Design review of a nanobody against a putative RNA binding protein

The starting design was a 123-residue nanobody (VHH) that sat against a mostly helical face of its target, a putative RNA binding protein from Gammaproteobacteria.

Target sequence: MPTLNNSQKRHLKALAHHRKPVVIIGAGGLTPAVMHEILLALDHHELVKIRINTEEREDREAMIVEICEAAEATLVQRIGHIATLFRRNLDSPRIELP

Starting nanobody: QVQLVESGGGVVQPGRSLRLSCAASGFTFRTSPMGWYRQAPGKQRELVASIFSGGSYINYADSVKGRFTISRDNSKNTMYLQMNSLKPEDTAVYYCARMTLRGPPELGGYDYWGQGTQVTVSS

All structures and binding outcomes here were computed, and none was measured. Residues are numbered sequentially along each chain, without an antibody numbering scheme.

In the binder's CDR2, F52 lay against target L30, T31, P32, M35 and E66, with Y57 and N59 touching parts of the same patch. Binder S53 and S56 hydrogen-bonded to target E66. From CDR1, binder T31 and P33 met target E69 and A70, respectively. CDR3 residues M99, L101, P105 and Y110 lined the target helix from P32 to D43.

1. The first candidate, N59Y, replaced a CDR2 asparagine that rested against target P32. As long as N59Y was included, the binder was predicted to underperform the running best, which was the starting design. The tyrosine could not be placed reliably, but its ring may have been too bulky for the space beside the proline.

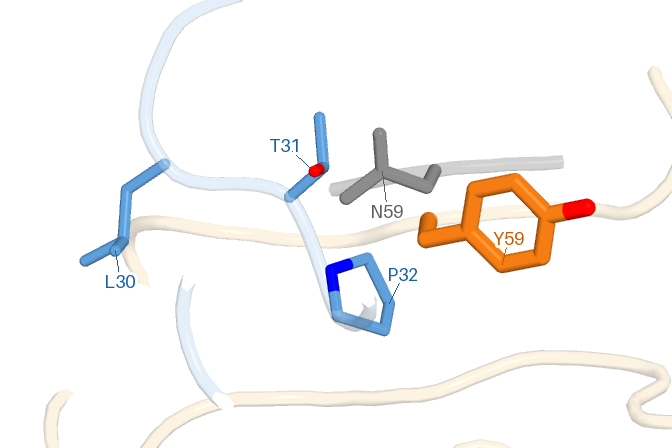
N59Y is shown near target L30, T31 and P32, with the old side chain in gray, the new one in orange and target residues in blue. The close-ups each come from a single predicted structure, whose polar contacts are dashed; the description keeps to bonds found in a majority of the models.

2. F52D put an aspartate in place of the CDR2 phenylalanine that touched target L30, T31, P32, M35 and E66. It left the nanobody a far weaker predicted binder. No dependable pose emerged. Losing the ring probably uncovered a largely nonpolar patch, and a negative charge near target E66 may have added to the cost.

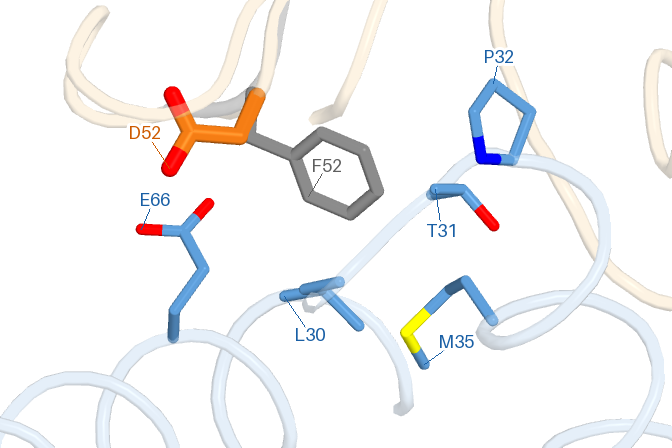
F52D is laid onto the earlier pose among target L30, T31, P32, M35 and E66.

3. N59L exchanged the binder asparagine beside target P32 for a nonpolar residue of similar size. This variant was predicted to bind the target far worse, and its position was uncertain. Since both leucine and tyrosine lost ground, the site may have preferred a compact polar amide to extra hydrophobic surface.

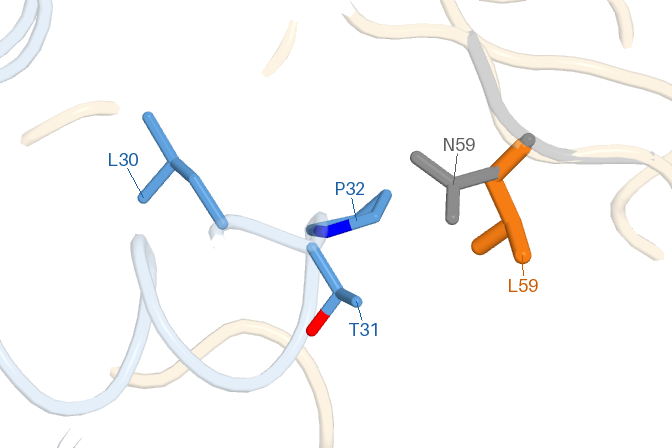
N59L is superimposed on the earlier pose beside target L30, T31 and P32.

4. P105Q/Y110L changed two CDR3 residues, a proline against target H36 and a tyrosine against target P32. With this pair included, the binder was expected to fall far behind the running best. The new contacts could not be established. A looser loop or the loss of aromatic packing could have been responsible, but neither substitution was tried alone.

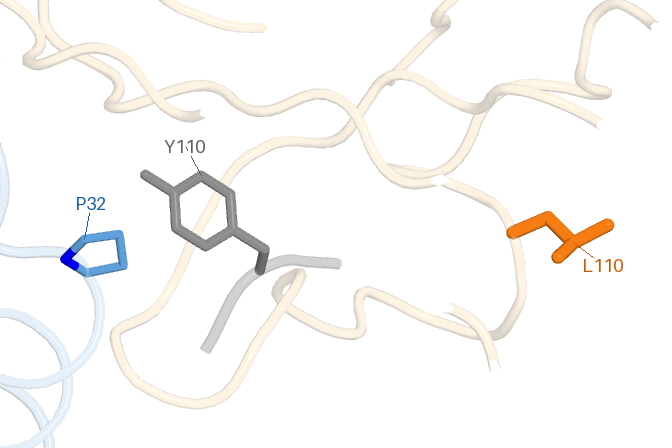
Y110L is laid onto the earlier pose next to target P32.

5. F52Y added a hydroxyl to the binder ring that lay over target L30, T31, P32, M35 and E66. The substitution made the nanobody a much weaker binder in the prediction, with no trustworthy pose. Aromatic character alone was evidently insufficient, perhaps because the site had neither room nor a hydrogen-bond partner for the hydroxyl.

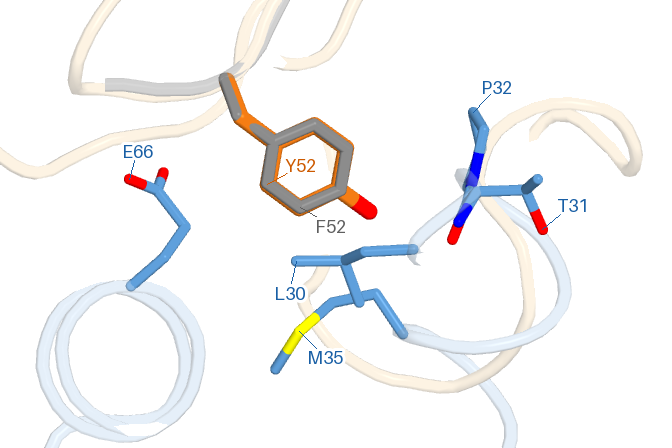
F52Y is overlaid on the earlier pose with target L30, T31, P32, M35 and E66.

6. Y57F/M99N removed the hydroxyl from a CDR2 tyrosine touching target L30, M63 and E66, and replaced a CDR3 methionine touching target P32, M35 and L39. The variant was modelled as binding the target worse. Neither new side chain could be located with confidence. Asparagine plausibly suited the methionine's nonpolar neighbors poorly, although this candidate could not separate the two effects.

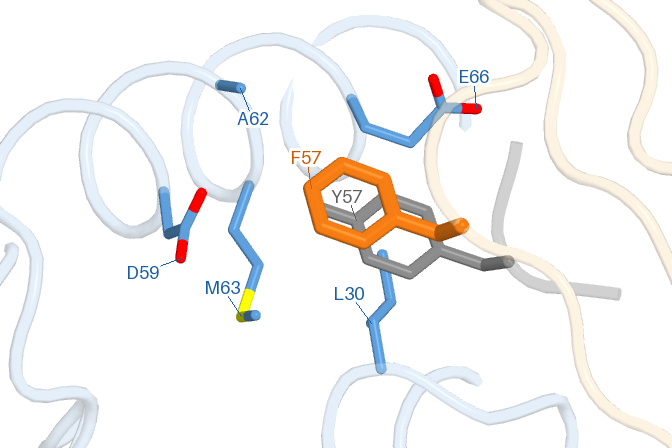
Y57F appears with target L30, D59, A62, M63 and E66.

7. F52N placed a small neutral amide where the binder's ring had spanned target L30, T31, P32, M35 and E66. As long as it carried F52N, the binder was predicted to trail the running best by a wide margin. Its pose was unresolved. Because the uncharged counterpart of aspartate also fared badly, the missing ring seemed more important than charge.

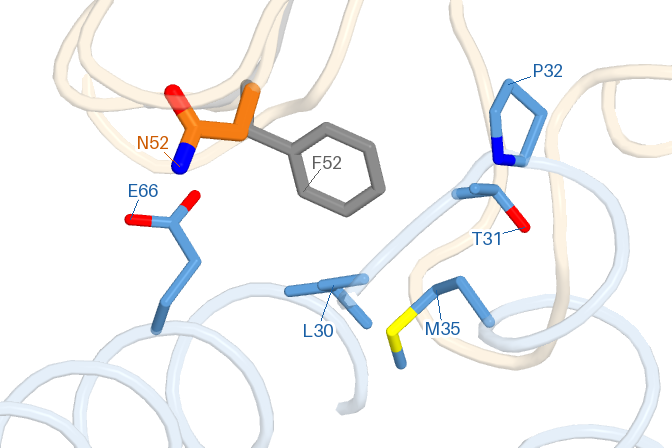
F52N is set onto the earlier pose near target L30, T31, P32, M35 and E66.

8. Y57E substituted glutamate for the CDR2 tyrosine lying against target L30, M63 and E66. It left the design a weaker binder by computation, without a reliable placement. Glutamate would likely have covered the leucine and methionine less well while bringing negative charge toward an already acidic surface.

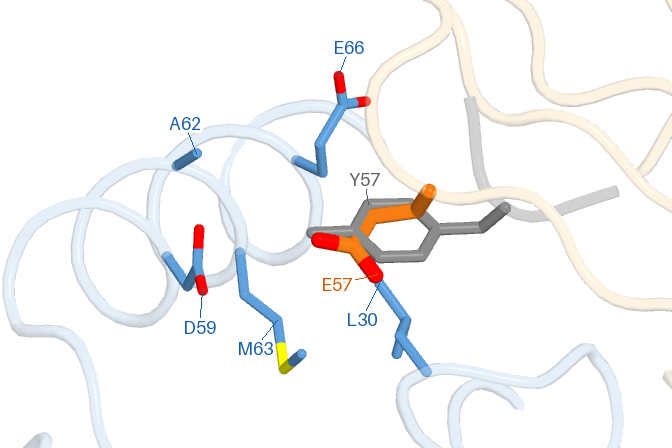
Y57E is shown beside target L30, D59, A62, M63 and E66.

9. F52Q put glutamine at the binder position that contacted target L30, T31, P32, M35 and E66. The F52Q variant was expected to bind the target far worse. No contacts could be assigned, but the extra reach over asparagine apparently could not replace a flat, nonpolar face.

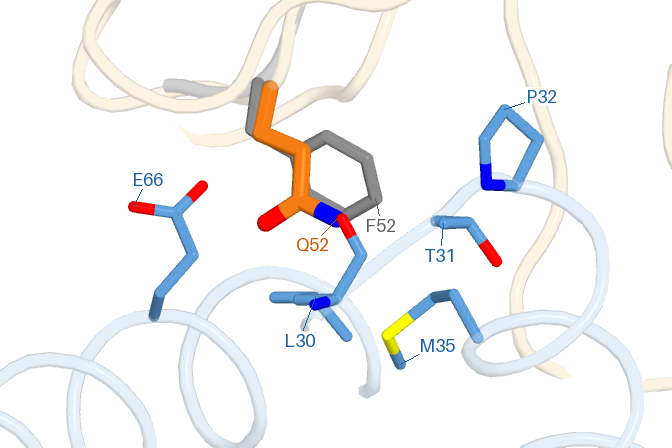
F52Q is laid onto the earlier pose with target L30, T31, P32, M35 and E66.

10. G108E gave an acidic side chain to a CDR3 glycine that only grazed target P32 and H36. With G108E included, the binder was predicted to track the running best closely, and the substitution was not kept. The glutamate found no steady partner, which may explain the tolerance. Binder N59 gained contact with target T31, binder L101 traded target L39 and D43 for E72, and binder Y110 left target P32.

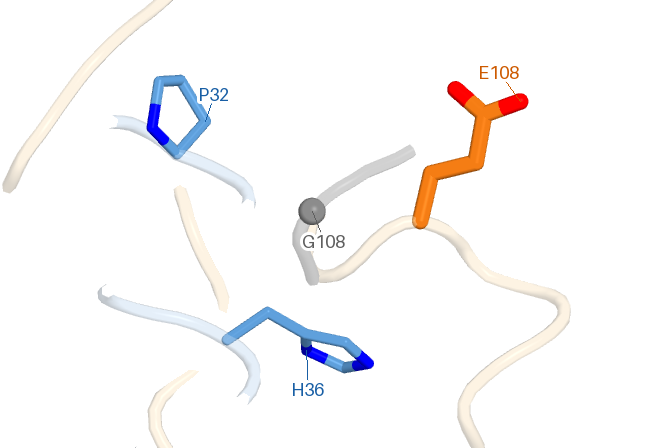
G108E is shown with target P32 and H36.

11. F52I swapped the binder's ring, against target L30, T31, P32, M35 and E66, for a branched aliphatic side chain. It left the nanobody a far weaker predicted binder with an uncertain pose. Hydrophobicity alone therefore seemed insufficient, and the site probably depended on the size and flat shape of phenylalanine.

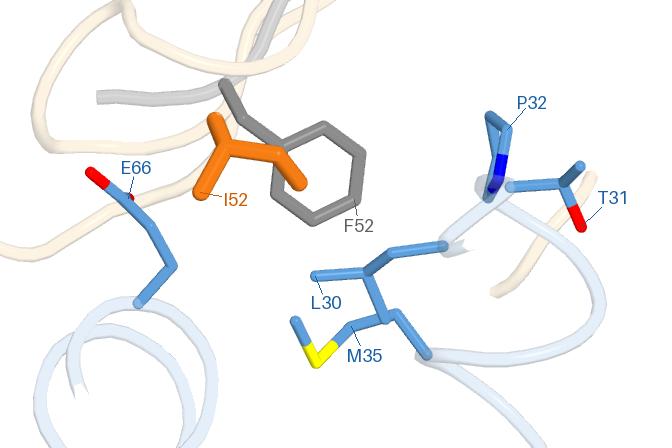
F52I appears among target L30, T31, P32, M35 and E66.

12. Y57N/Y110V replaced two binder tyrosines, the first touching target L30, M63 and E66 and the second target P32. The variant was computed to bind the target much worse. It had no convincing pose. Removing both rings probably cost packing in CDR2 and CDR3, though the share of each was unknown.

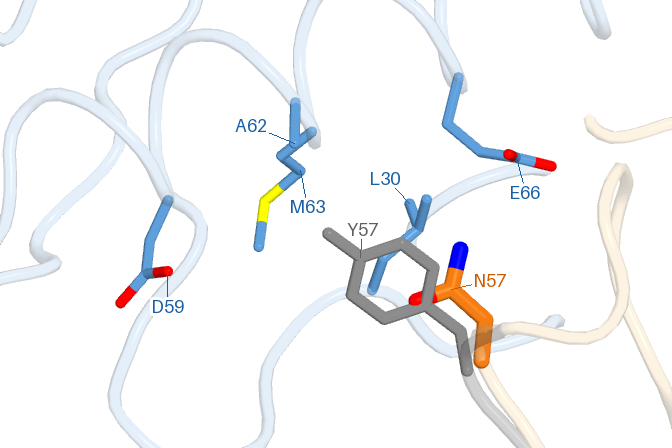
Y57N is superimposed on the earlier pose near target L30, D59, A62, M63 and E66.

13. M99N, on its own, shortened the CDR3 side chain that lay against target P32, M35 and L39. As long as M99N was present, the binder was expected to fall far short of the running best, still the starting design. The asparagine could not be placed, but lost nonpolar packing was a likely cause. The milder decline in candidate 6 suggested that Y57F had softened the loss.

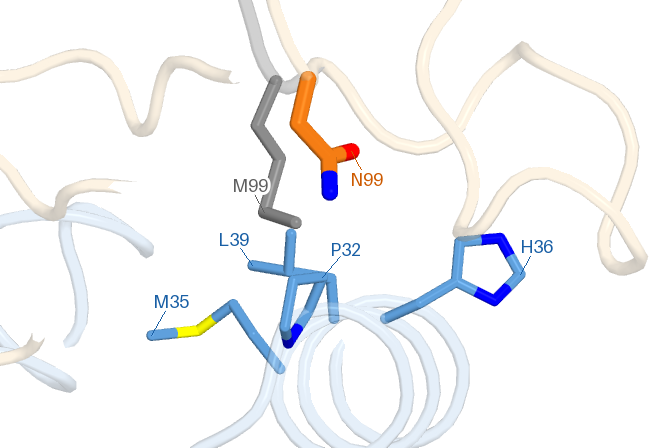
M99N is shown alongside target P32, M35, H36 and L39.

14. S56K replaced a CDR2 serine that hydrogen-bonded to target E66. It left the nanobody a stronger predicted binder and was carried forward in the new running best. The lysine gave up that hydrogen bond and only brushed target D59, while binder L101 lost contact with target L39. Attraction between the positive charge and the acidic surface around target D59 and E66 may have outweighed those losses.

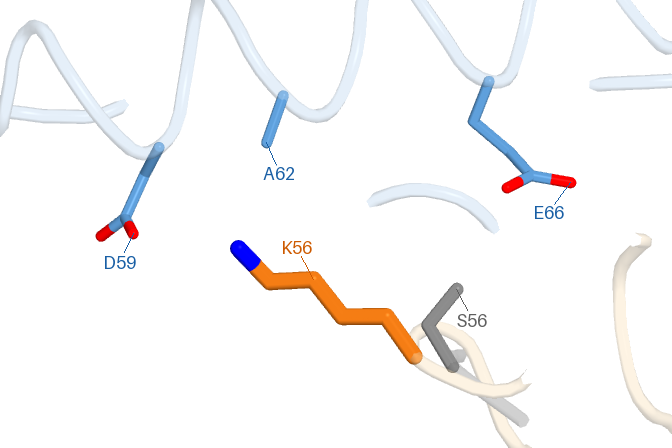
S56K appears near target D59, A62 and E66.

15. T31E/P105S, added to the S56K design, changed a CDR1 threonine against target E69 and a CDR3 proline now only skimming target H36. The variant was predicted to bind the target worse and was set aside. Both contacts persisted, binder L101 gained a backbone hydrogen bond to target R87, and binder P104 met target L40. Those gains did not explain the decline, which may have reflected repulsion from target E69 or a more flexible CDR3.

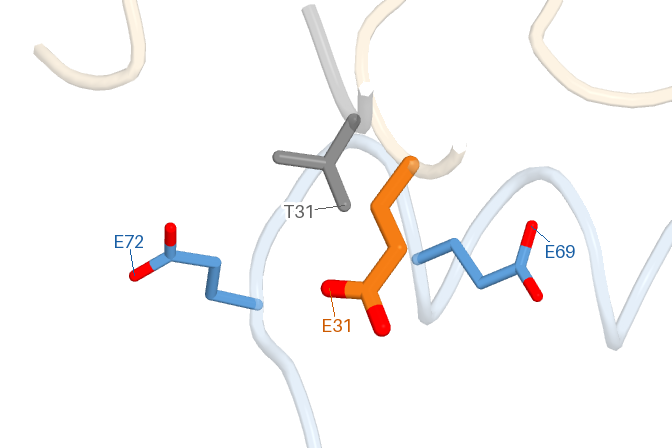
Binder T31E is shown with target E69 and E72.

16. F52M/G109Q altered the binder phenylalanine, then resting on target L30, T31, P32 and M35, and a CDR3 glycine in faint contact with target H36. With both included, the binder was modelled as greatly underperforming the running best. No reliable pose was found. The result fitted the earlier losses at binder position 52, although G109Q could also have contributed.

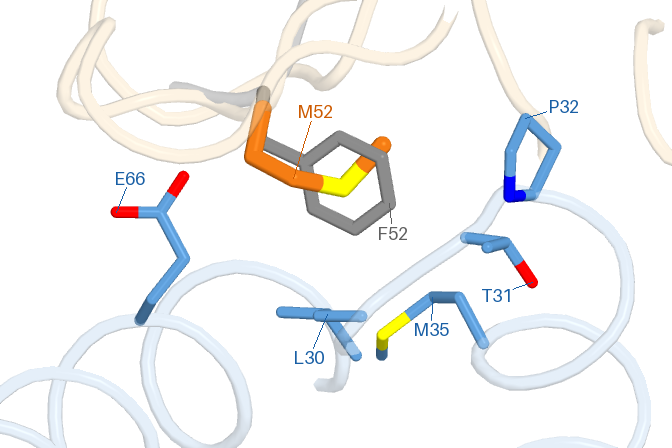
F52M is shown among target L30, T31, P32, M35 and E66.

17. M99N was next made in the S56K design, where the binder methionine touched target M35 and L39. It left the nanobody a weaker predicted binder, though the drop was smaller than in candidate 13. The asparagine held no lasting contact, consistent with being too short and polar for this patch. Binder F52, R102 and P105 gained contacts with target A70, L39 and A33, respectively, perhaps compensating in part.

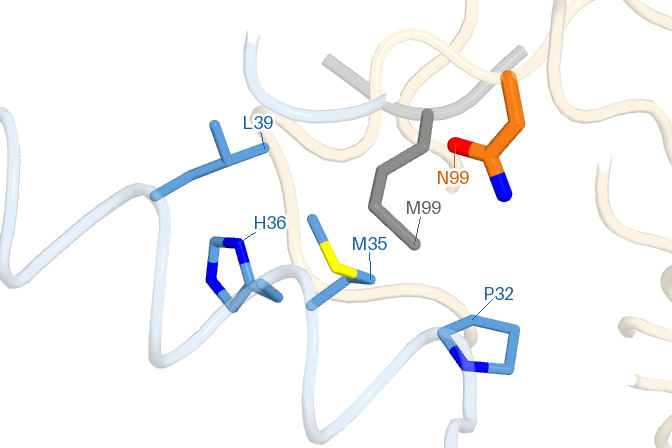
M99N appears beside target P32, M35, H36 and L39.

18. T31K/S50I replaced the CDR1 threonine against target E69 and a CDR2 serine that scarcely reached target P32. The variant was predicted to bind the target far better and became the running best, retaining S56K. Binder K31 lay against target E69, and binder I50 settled onto target P32. Binder Y57, R102 and P105 gained target G29, L39 and A33, respectively, while binder L47 left target P32 and binder S53 lost its hydrogen bond to target E66. Complementary charge and fuller nonpolar packing were both plausible causes, but neither substitution was isolated.

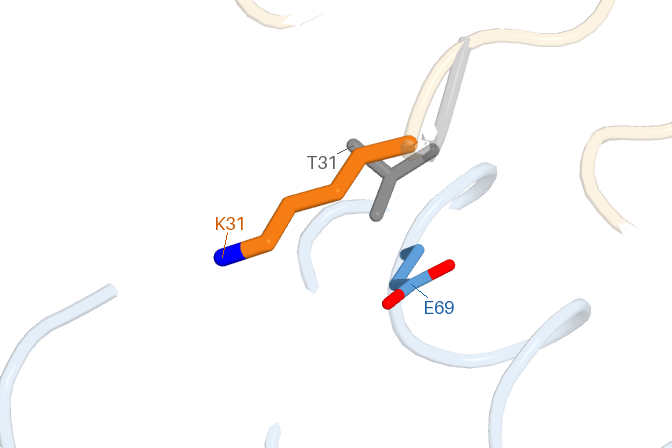
Binder T31K is shown by target E69, with the old binder laid onto the new pose.

19. S53G/P104I changed a CDR2 serine that lightly touched target E66 and E69, and a CDR3 proline that grazed target H36. As long as this pair was included, the binder was expected to underperform the running best. Binder G53 made a backbone hydrogen bond to target E66, while binder I104 found no steady contact. Binder N59 gained a hydrogen bond to the backbone of target L30, and binder Y57 lost target G29. Adding a glycine and removing a proline may each have loosened a loop.

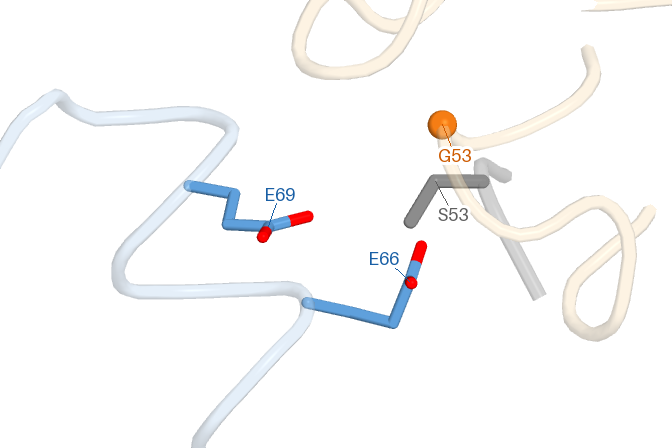
S53G is shown near target E66 and E69.

The best design overall was candidate 18, carrying T31K/S50I/S56K. It was predicted to bind far better than the starting design, and its interface was modelled with confidence.

Final nanobody: QVQLVESGGGVVQPGRSLRLSCAASGFTFRKSPMGWYRQAPGKQRELVAIIFSGGKYINYADSVKGRFTISRDNSKNTMYLQMNSLKPEDTAVYYCARMTLRGPPELGGYDYWGQGTQVTVSS

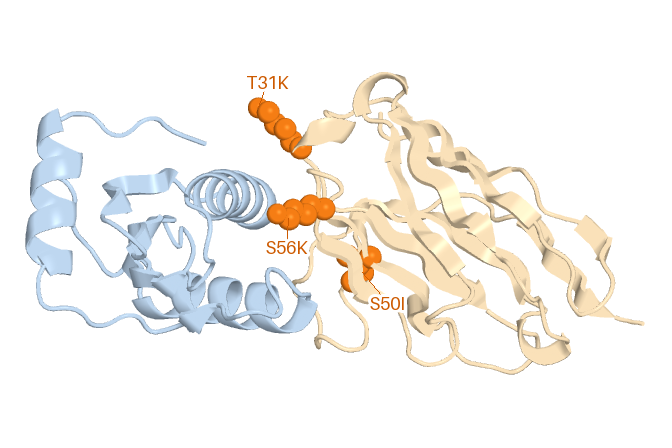
The whole final complex is shown with the target in pale blue, the binder in pale orange and side chains that differ from the start as orange spheres.

The predictions favored a binder whose CDR2 closely covered the largely nonpolar patch around target L30, P32, M35 and M63. Binder position 52 needed phenylalanine, which ended against target L30, T31 and M35, and even tyrosine and isoleucine were poor replacements. Around it, the preferred residues were an aromatic at 57 over target L30 and M63, and asparagine at 59 beside target T31 and P32. Isoleucine at 50 added packing against target P32, although its benefit could not be separated from that of T31K.

Along the target's acidic edge, the predictions favored positive charge. In the final model, binder K56 formed a salt bridge with target D59, binder K31 lay against target E69, and the backbone of binder G54 hydrogen-bonded to target E66. CDR3 held the target helix from P32 to L39 through L101, R102, G103 and P105, though binder R102 sat close to the like charge of target R87. Methionine was preferred to asparagine at binder position 99 in both designs where it was tested alone, even though it was not among the main final contacts.

The predictions argued against replacing binder F52, putting leucine or tyrosine at 59, or placing small polar or acidic residues over the nonpolar patch. Less directly, because the evidence came from paired substitutions, they also disfavored an acid facing target E69 and the removal of binder P104, P105 or Y110.